The target is an AraC-type arabinose-binding/dimerisation domain-containing protein from Bradymonadales.

Target sequence: MERQQPQRLRPPPRERFAEDLTTLDLARVFDALDTEPHPSVDGHRQITLFKHGTFTLMALSFDAGATWPRHITDGVITLELLKGRLNIFSNEGRHTLLHPGMSIIQPQVALSMHAPEDAHVLMSVILAPDA

Starting minibinder sequence: MTLVEKAVKVAEEKVPPFQRNEFLQIVISILKQMGLKDKSDLSEEKREEFRDALEDHLGIFPDSKIESALDAVQN

Backbone model:
């Protein structure tokens, strides 16, 4: 990937959202994310694809065995699995998400994730208005 | 004070206890990846790169927490 720079030299998220209508090529997004040279946080890479108000759309690329640590949000989270498998842990226990699949997590529910194999996840978050 | 120490202070002051570890792991990882140890490392270009990295990795936090991390580290 010849466009990639050492470290985190990609356009700021705010500049990515200038158009009234944006089309994202998710295959290119994940190809670029998989090859970024910056270190993984717990074996995953993450990029914000779109942000507006309380809405955030993110792409997550997991190496096999990687985790996304436990977090509680005041908002709704959606997870769409585009490649691989994902173990999702909530207050109610463990759920395995398979491709193609989606999970929806209610506000104030503890969420963590574990990828037993390489995985691509599209995540959206809608935070409460007073967050 | 190092930039890591500043990040720890802002997490203690602004981030709820149950989210501090995740917040700190992300911020500290970014500081180390970028080679940012103290304020003298923060050129204008590095400040923009740090903002971008925080926005990419702290997307599940409200914008106010991202701004707090930026203010604490850059000032």
């Amino acid at each position: 990937m010849e466009r990639q720079q050492p470290q985190r030299l990609r356009p700021p998220p705010r500049e990515r959202f200038a158009e009234d209508l944006t089309t994202l090529d998710l295959a290119r997004v994940f190809d670029a994310l998989d090859t970024e040279p910056h270190p993984s946080v717990d074996g995953h890479r993450q990029i914000t694809l779109f942000k507006h108000g309380t809405f955030t759309l993110m792409a997550l690329s997991f190496d096999a065995g990687a985790t996304w640590p436990r977090h509680i949000t005041d908002g709704v989270i959606t997870l769409e699995l585009l490649k691989g498998r994902l173990n999702i842990f909530s207050n109610e226990g463990r759920h395995t998400l398979l491709h193609p699949g989606m999970s929806i997590i209610q506000p104030q529910v503890a969420l963590s994730m574990h990828a037993p194999e390489d995985a691509h996840v599209l995540m959206s978050v809608i935070l409460a208005p007073d967050a | 004070m190092t930039l890591v120490e500043k990040a720890v202070k802002v997490a203690e002051e602004k981030v709820p206890p149950f989210q501090r570890n995740e917040f700190l792991q992300i911020v500290i990882s970014i500081l180390k990846q970028m080679g940012l140890k103290d304020k003298s490392d923060l050129s204008e270009e590095k400040r923009e790169e740090f903002r971008d990295a925080l926005e990419d990795h702290l997307g599940i936090f409200p914008d106010s927490k991202i701004e707090s991390a930026l203010d604490a580290v850059q000032n």

All structures and effects on binding are computed, and none has been tested experimentally.

The first mutant, E55N/D56E, alters binder helix 3, where Glu55 pairs with target Arg14, and Asp56 pairs with target Arg10 and Arg16 and hydrogen-bonds to the Thr48 backbone. If these edits were made, binding would probably be compromised, so the starting design remains the reference, the best design so far. No reliable pose emerges, but losing one charge and displacing another may suit this basic patch poorly.

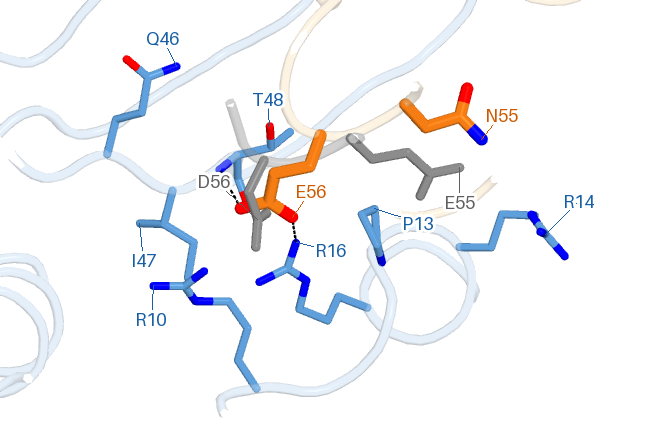
E55N/D56E near target Arg10, Arg14, Arg16 and Thr48, with old side chains gray, new ones orange and target residues blue. Throughout, dashed lines are the polar contacts of just the one model drawn; some don't hold up in repeat predictions, and the text doesn't count them.

I60K/E67K replaces the binder's loop residue Ile60, which rests against target Met58, Trp68 and His71, and Glu67 in helix 4, which has no steady partner. Versus the reference, this mutant is probably the weaker binder. Its placement is uncertain, though burying lysine in a largely nonpolar site would plausibly be costly.

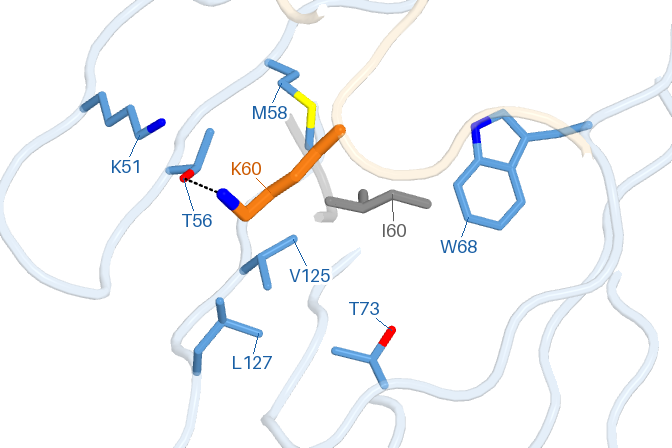
I60K near target Met58, Trp68 and Val125.

E22F/A53K changes Glu22 in binder helix 2, which touches target His71, and the unengaged Ala53 in helix 3. This mutant should bind more tightly, and it becomes the reference. The pose shifts, with Phe22 covering target Trp68, Pro69, Arg70 and His71, and Lys53 meeting target His38. Broader aromatic packing is a likely reason, although the edits are not separated.

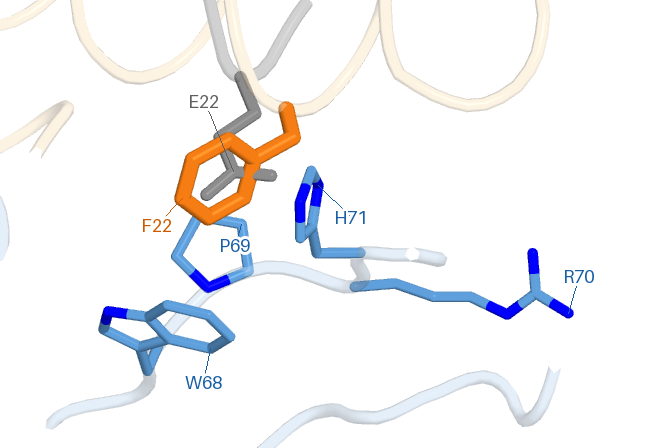
E22F near target Trp68, Pro69, Arg70 and His71.

Q19E/D56H alters the binder's loop residue Gln19 and Asp56, which hydrogen-bond to the target backbone at Ile72 and Thr48, respectively. Modeling suggests that the binder loses much of its affinity. No dependable pose results, but both bonds may suffer, since glutamate lacks glutamine's donor group and histidine is bulkier than aspartate.

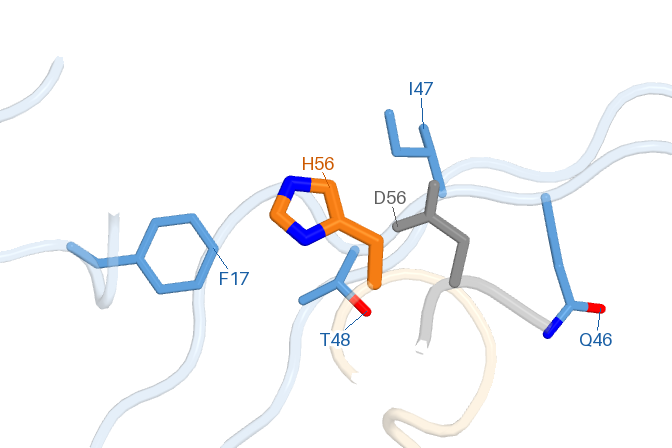
D56H near target Gln46, Ile47 and Thr48.

E48D/F61R shortens Glu48 in binder helix 3, which lacks a steady contact, and replaces the loop residue Phe61, which lies against target His71. Basically, the pair pushes predicted binding sharply downward. The geometry is unresolved, though lost aromatic packing seems the likelier cause.

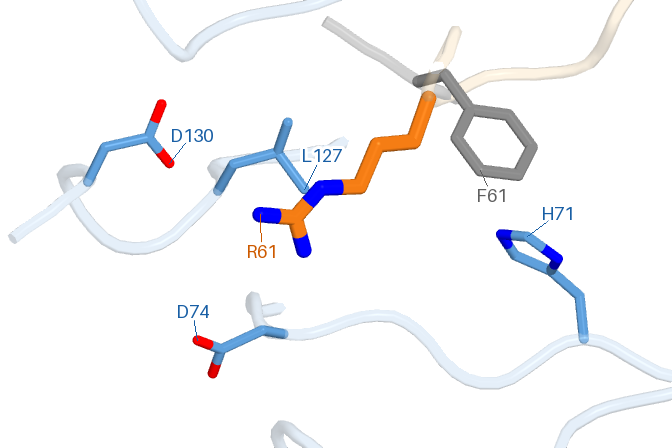
F61R near target His71, Asp74 and Leu127.

F22V/D56E removes the binder's ring from target Trp68 through His71 and lengthens the acid bonded to target Thr48. The resulting complex is likely far looser than with the reference. It cannot be modeled with confidence, but valine may be too short to replace the ring.

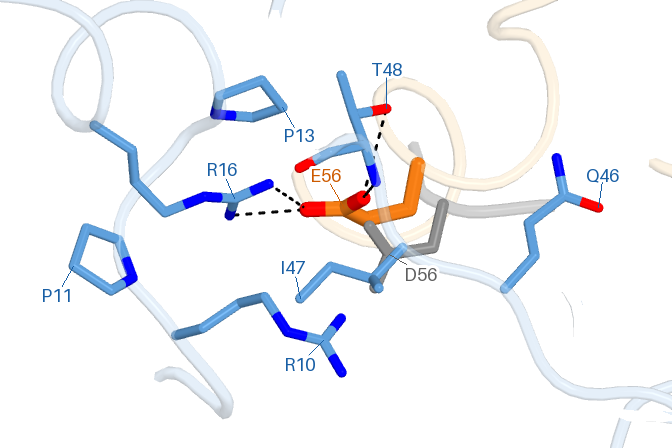
D56E near target Arg10, Arg16 and Thr48.

Q19L/F22S changes two binder residues that both touch target His71. If these edits were made, binding would probably be severely compromised. In a shifted pose, Leu19 meets target Thr73 and Ser22 hydrogen-bonds to target His71 and Ile72. These gains apparently cannot offset the lost ring and helix 2's lost contacts with target Val41, Asp42 and Pro69.

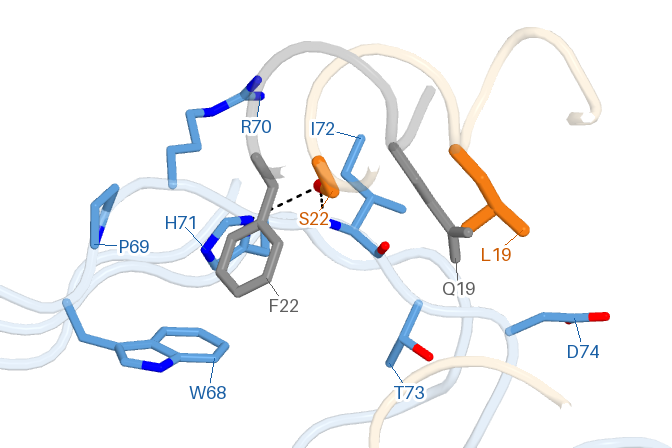
Q19L/F22S near target Trp68, His71, Ile72 and Thr73.

F22S/D56E again replaces the binder's Phe22, beside target Trp68, and Asp56, bonded to target Thr48. Versus the reference, this mutant is probably the weaker binder. Glu56 keeps that bond and pairs with target Arg10 and Arg16, suggesting that the missing ring is the main cost. Ser22 bonds to the target's Arg70 backbone, perhaps explaining why it fares less badly than valine.

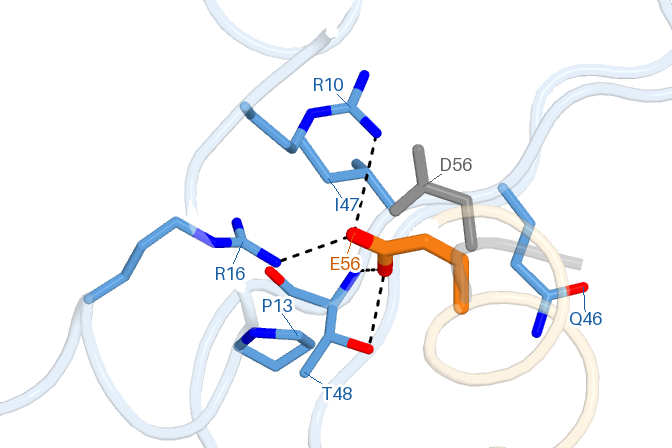
D56E near target Arg10, Arg16, Ile47 and Thr48.

E49L/D56M alters binder helix 3 at Glu49, which grazes target His38, and Asp56, which contacts target Gln46, Ile47 and Thr48. This mutant should bind far less tightly than the reference. Leu49 finds no steady partner, while Met56 stays against target Ile47 in a shifted pose. Methionine cannot reproduce the carboxylate's hydrogen bond, which may help position the binder.

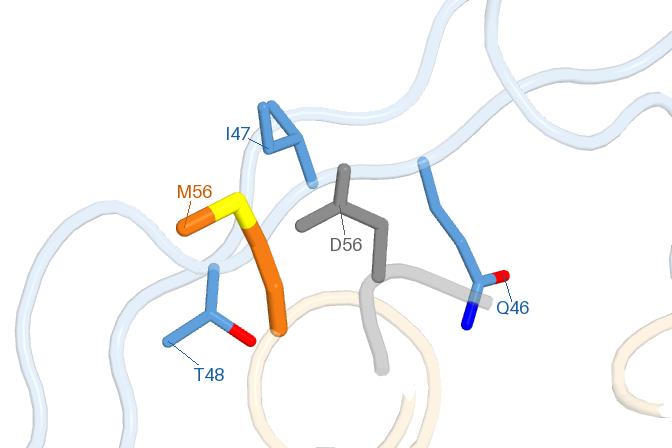
D56M near target Gln46, Ile47 and Thr48.

Q19I/P62D changes two binder loop residues: Gln19, bonded to target Ile72, and Pro62, resting on target Leu127. Modeling suggests a large loss of affinity. No trustworthy pose is available, but isoleucine cannot form a side-chain hydrogen bond, and aspartate is a poor partner for leucine.

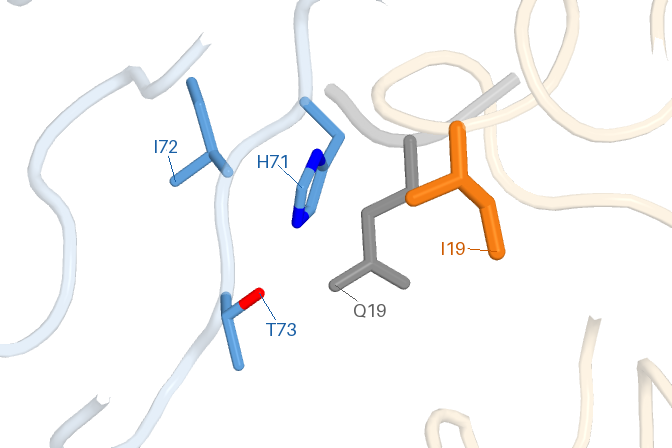
Q19I near target His71, Ile72 and Thr73.

Q19D/F22E replaces the binder's amide at target Ile72 and its ring beside target Trp68 with acids. In essence, this drives predicted binding steeply downward. The new contacts are uncertain, though giving up a hydrogen-bond donor and aromatic packing together could explain the drop.

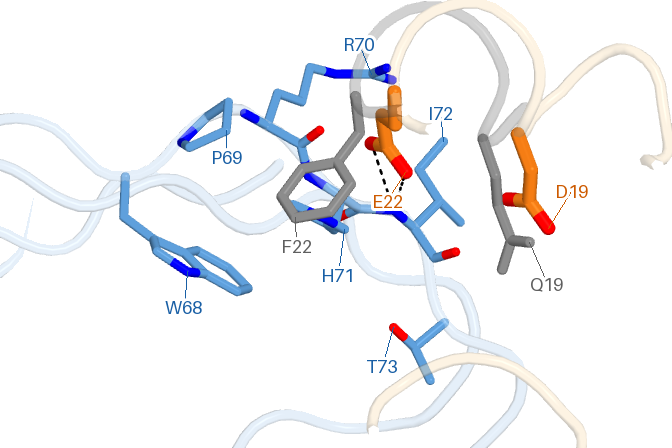
Q19D/F22E near target Trp68, His71 and Ile72.

S29A/I60F changes Ser29 in binder helix 2, hydrogen-bonded to target Asp42, and Ile60, nestled among target Trp68, His71, Ile77 and Val125. This complex is likely looser than with the reference. Ala29 only brushes target Ser40, while Phe60 trades target Ile77 and Val125 for Met58. Either the lost bond or a poorer fit could be responsible.

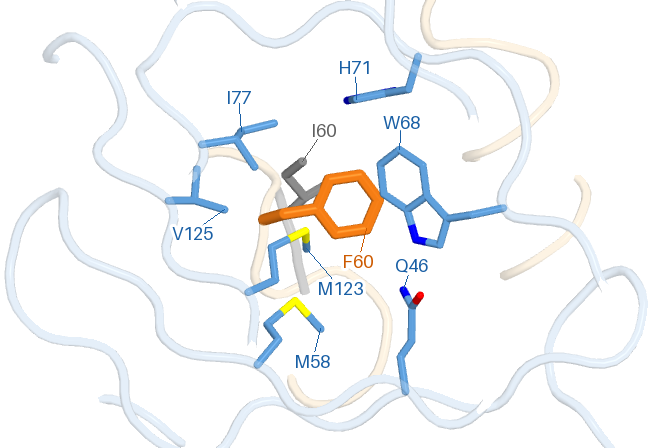
I60F near target Met58, Trp68, Ile77 and Val125.

F18Y/E48L alters the binder's loop residue Phe18, which touches target Ile72, and the unengaged Glu48. If these edits were made, binding would probably improve, and both pass into the reference. Tyr18 keeps the same partner, while Leu48 reaches target Pro6, Gln7 and Arg8. This added packing plausibly helps, although neither edit is tested alone.

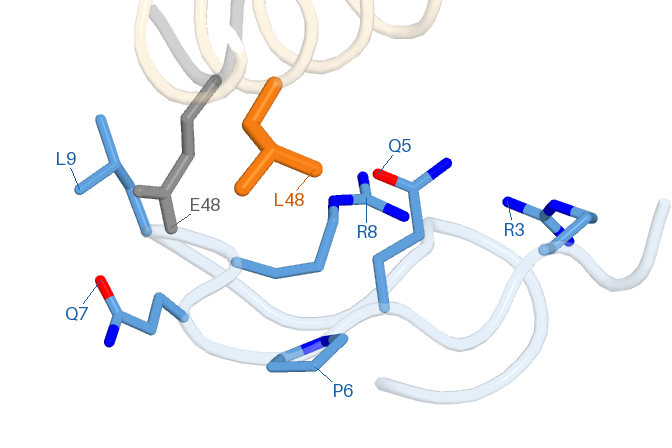
E48L near target Pro6, Gln7 and Arg8.

Q25Y/G59Y enlarges Gln25 in binder helix 2, which touches target Pro69, and the loop residue Gly59, whose backbone bonds to target Lys51. Versus the reference, this mutant is probably a much weaker binder. Tyr25 bonds to target Asp42, and Tyr59 inserts among target Met58, Trp68, His71, Met123 and Val125. These gains do not explain the result; the loop may need glycine's flexibility or small size.

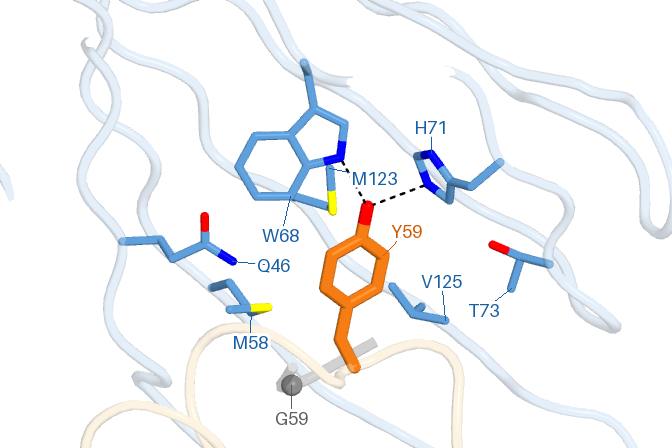
G59Y near target Met58, Trp68, His71 and Val125.

F22D/L48Y replaces the binder's Phe22, spanning target Trp68 through His71, and Leu48, along target Pro6 through Arg8. This mutant should bind far less tightly than the reference. Tyr48 keeps most of leucine's partners, but Asp22 reaches only target His71 and Ile72, again suggesting that polar contacts cannot replace the ring.

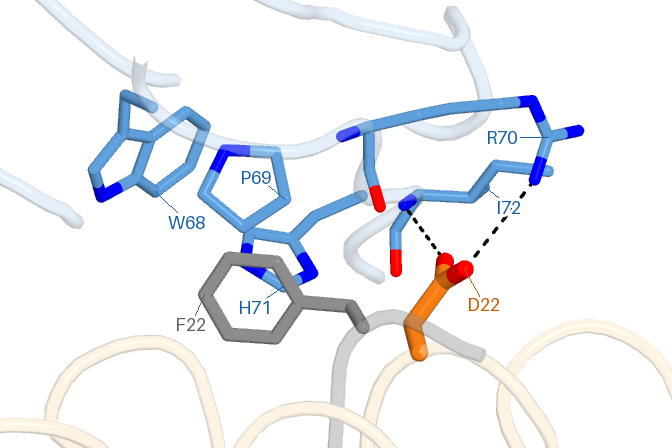
F22D near target Trp68, Pro69, His71 and Ile72.

Q25A/D52E changes the binder's Gln25, against target Pro69, and Asp52 in helix 3, which pairs with target Arg8 and bonds to the Leu9 backbone. Modeling suggests that the binder retains about the same affinity, and the reference stands. Ala25 and Glu52 preserve these contacts, which probably explains the tolerance; an added bond to target Arg10 brings no evident net gain.

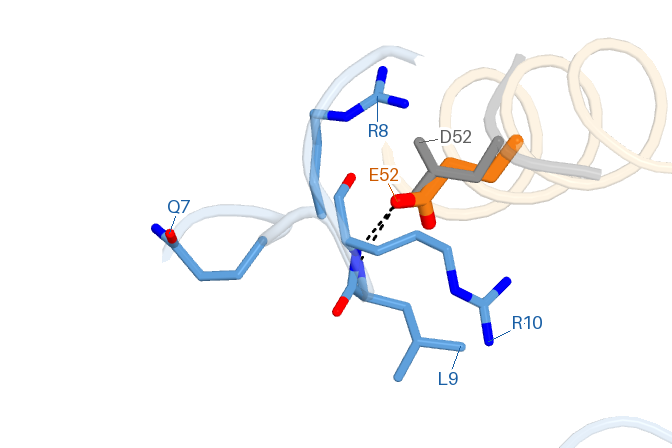
D52E near target Arg8, Leu9 and Arg10.

D52N/K53A neutralizes the binder's Asp52, paired with target Arg8, and Lys53, against target His38. Overall, the pair pushes predicted binding upward and joins the reference. Asn52 now rests on target Arg10, Ala53 on target Pro39, and binder Ile26 and Ser29 on target Val41. Better seating may outweigh the lost salt bridge, though neither edit can be credited alone.

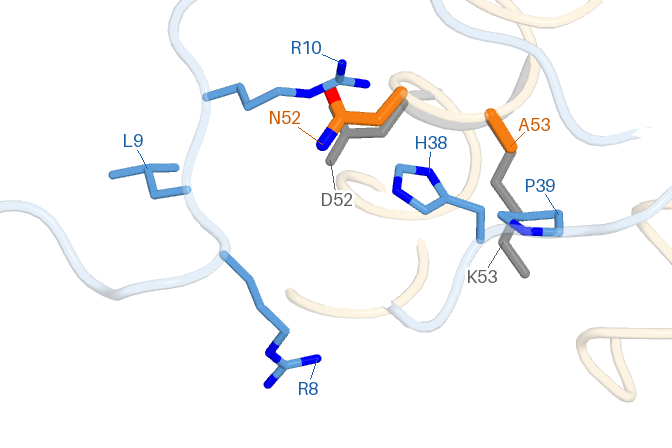
D52N/K53A near target Arg8, Arg10, His38 and Pro39.

Q25L/G59W replaces the binder's Gln25, now bonded to target Asp42, and Gly59, whose backbone bonds to target Lys51 and Thr56. The complex is likely far looser than with the reference. No convincing pose emerges, but tryptophan, like tyrosine, may crowd or strain the loop.

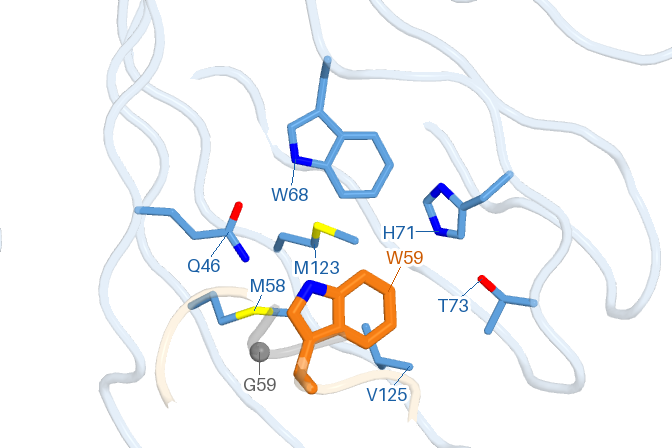
G59W near target Met58, Trp68, His71 and Val125.

The best design is therefore the D52N/K53A mutant, which differs from the start by F18Y/E22F/E48L/D52N, position 53 having returned to alanine. Its interface is modeled with confidence, and it is predicted to bind far better than the start.

Final sequence: MTLVEKAVKVAEEKVPPYQRNFFLQIVISILKQMGLKDKSDLSEEKRLEFRNALEDHLGIFPDSKIESALDAVQN

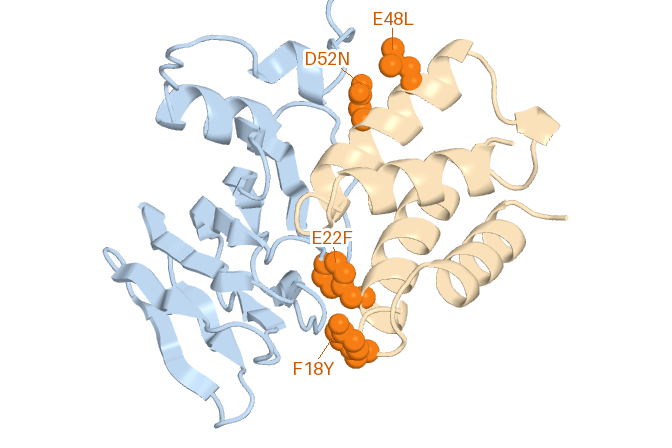
The final complex, with the target pale blue, the binder pale orange and side chains that differ from the start as orange spheres.

The predictions favor a binder that covers the target's Trp68 and His71 region with nonpolar side chains: phenylalanine at 22, isoleucine at 60 and phenylalanine at 61, flanked by glycine at 59 and proline at 62. They also favor polar anchors to the target backbone, from binder Gln19 to Ile72 and from binder Asp56 to Thr48, with that acid also meeting target Arg10. At the margins, binder Tyr18, Leu48, Asn52 and Ala53 accompany predicted gains, although Leu48 is not among the final contacts. Because all edits come in pairs, these preferences remain inferences. The models argue against small or acidic residues at binder position 22, replacing Gln19 or Asp56, large aromatics at 59, and charges at 60 through 62.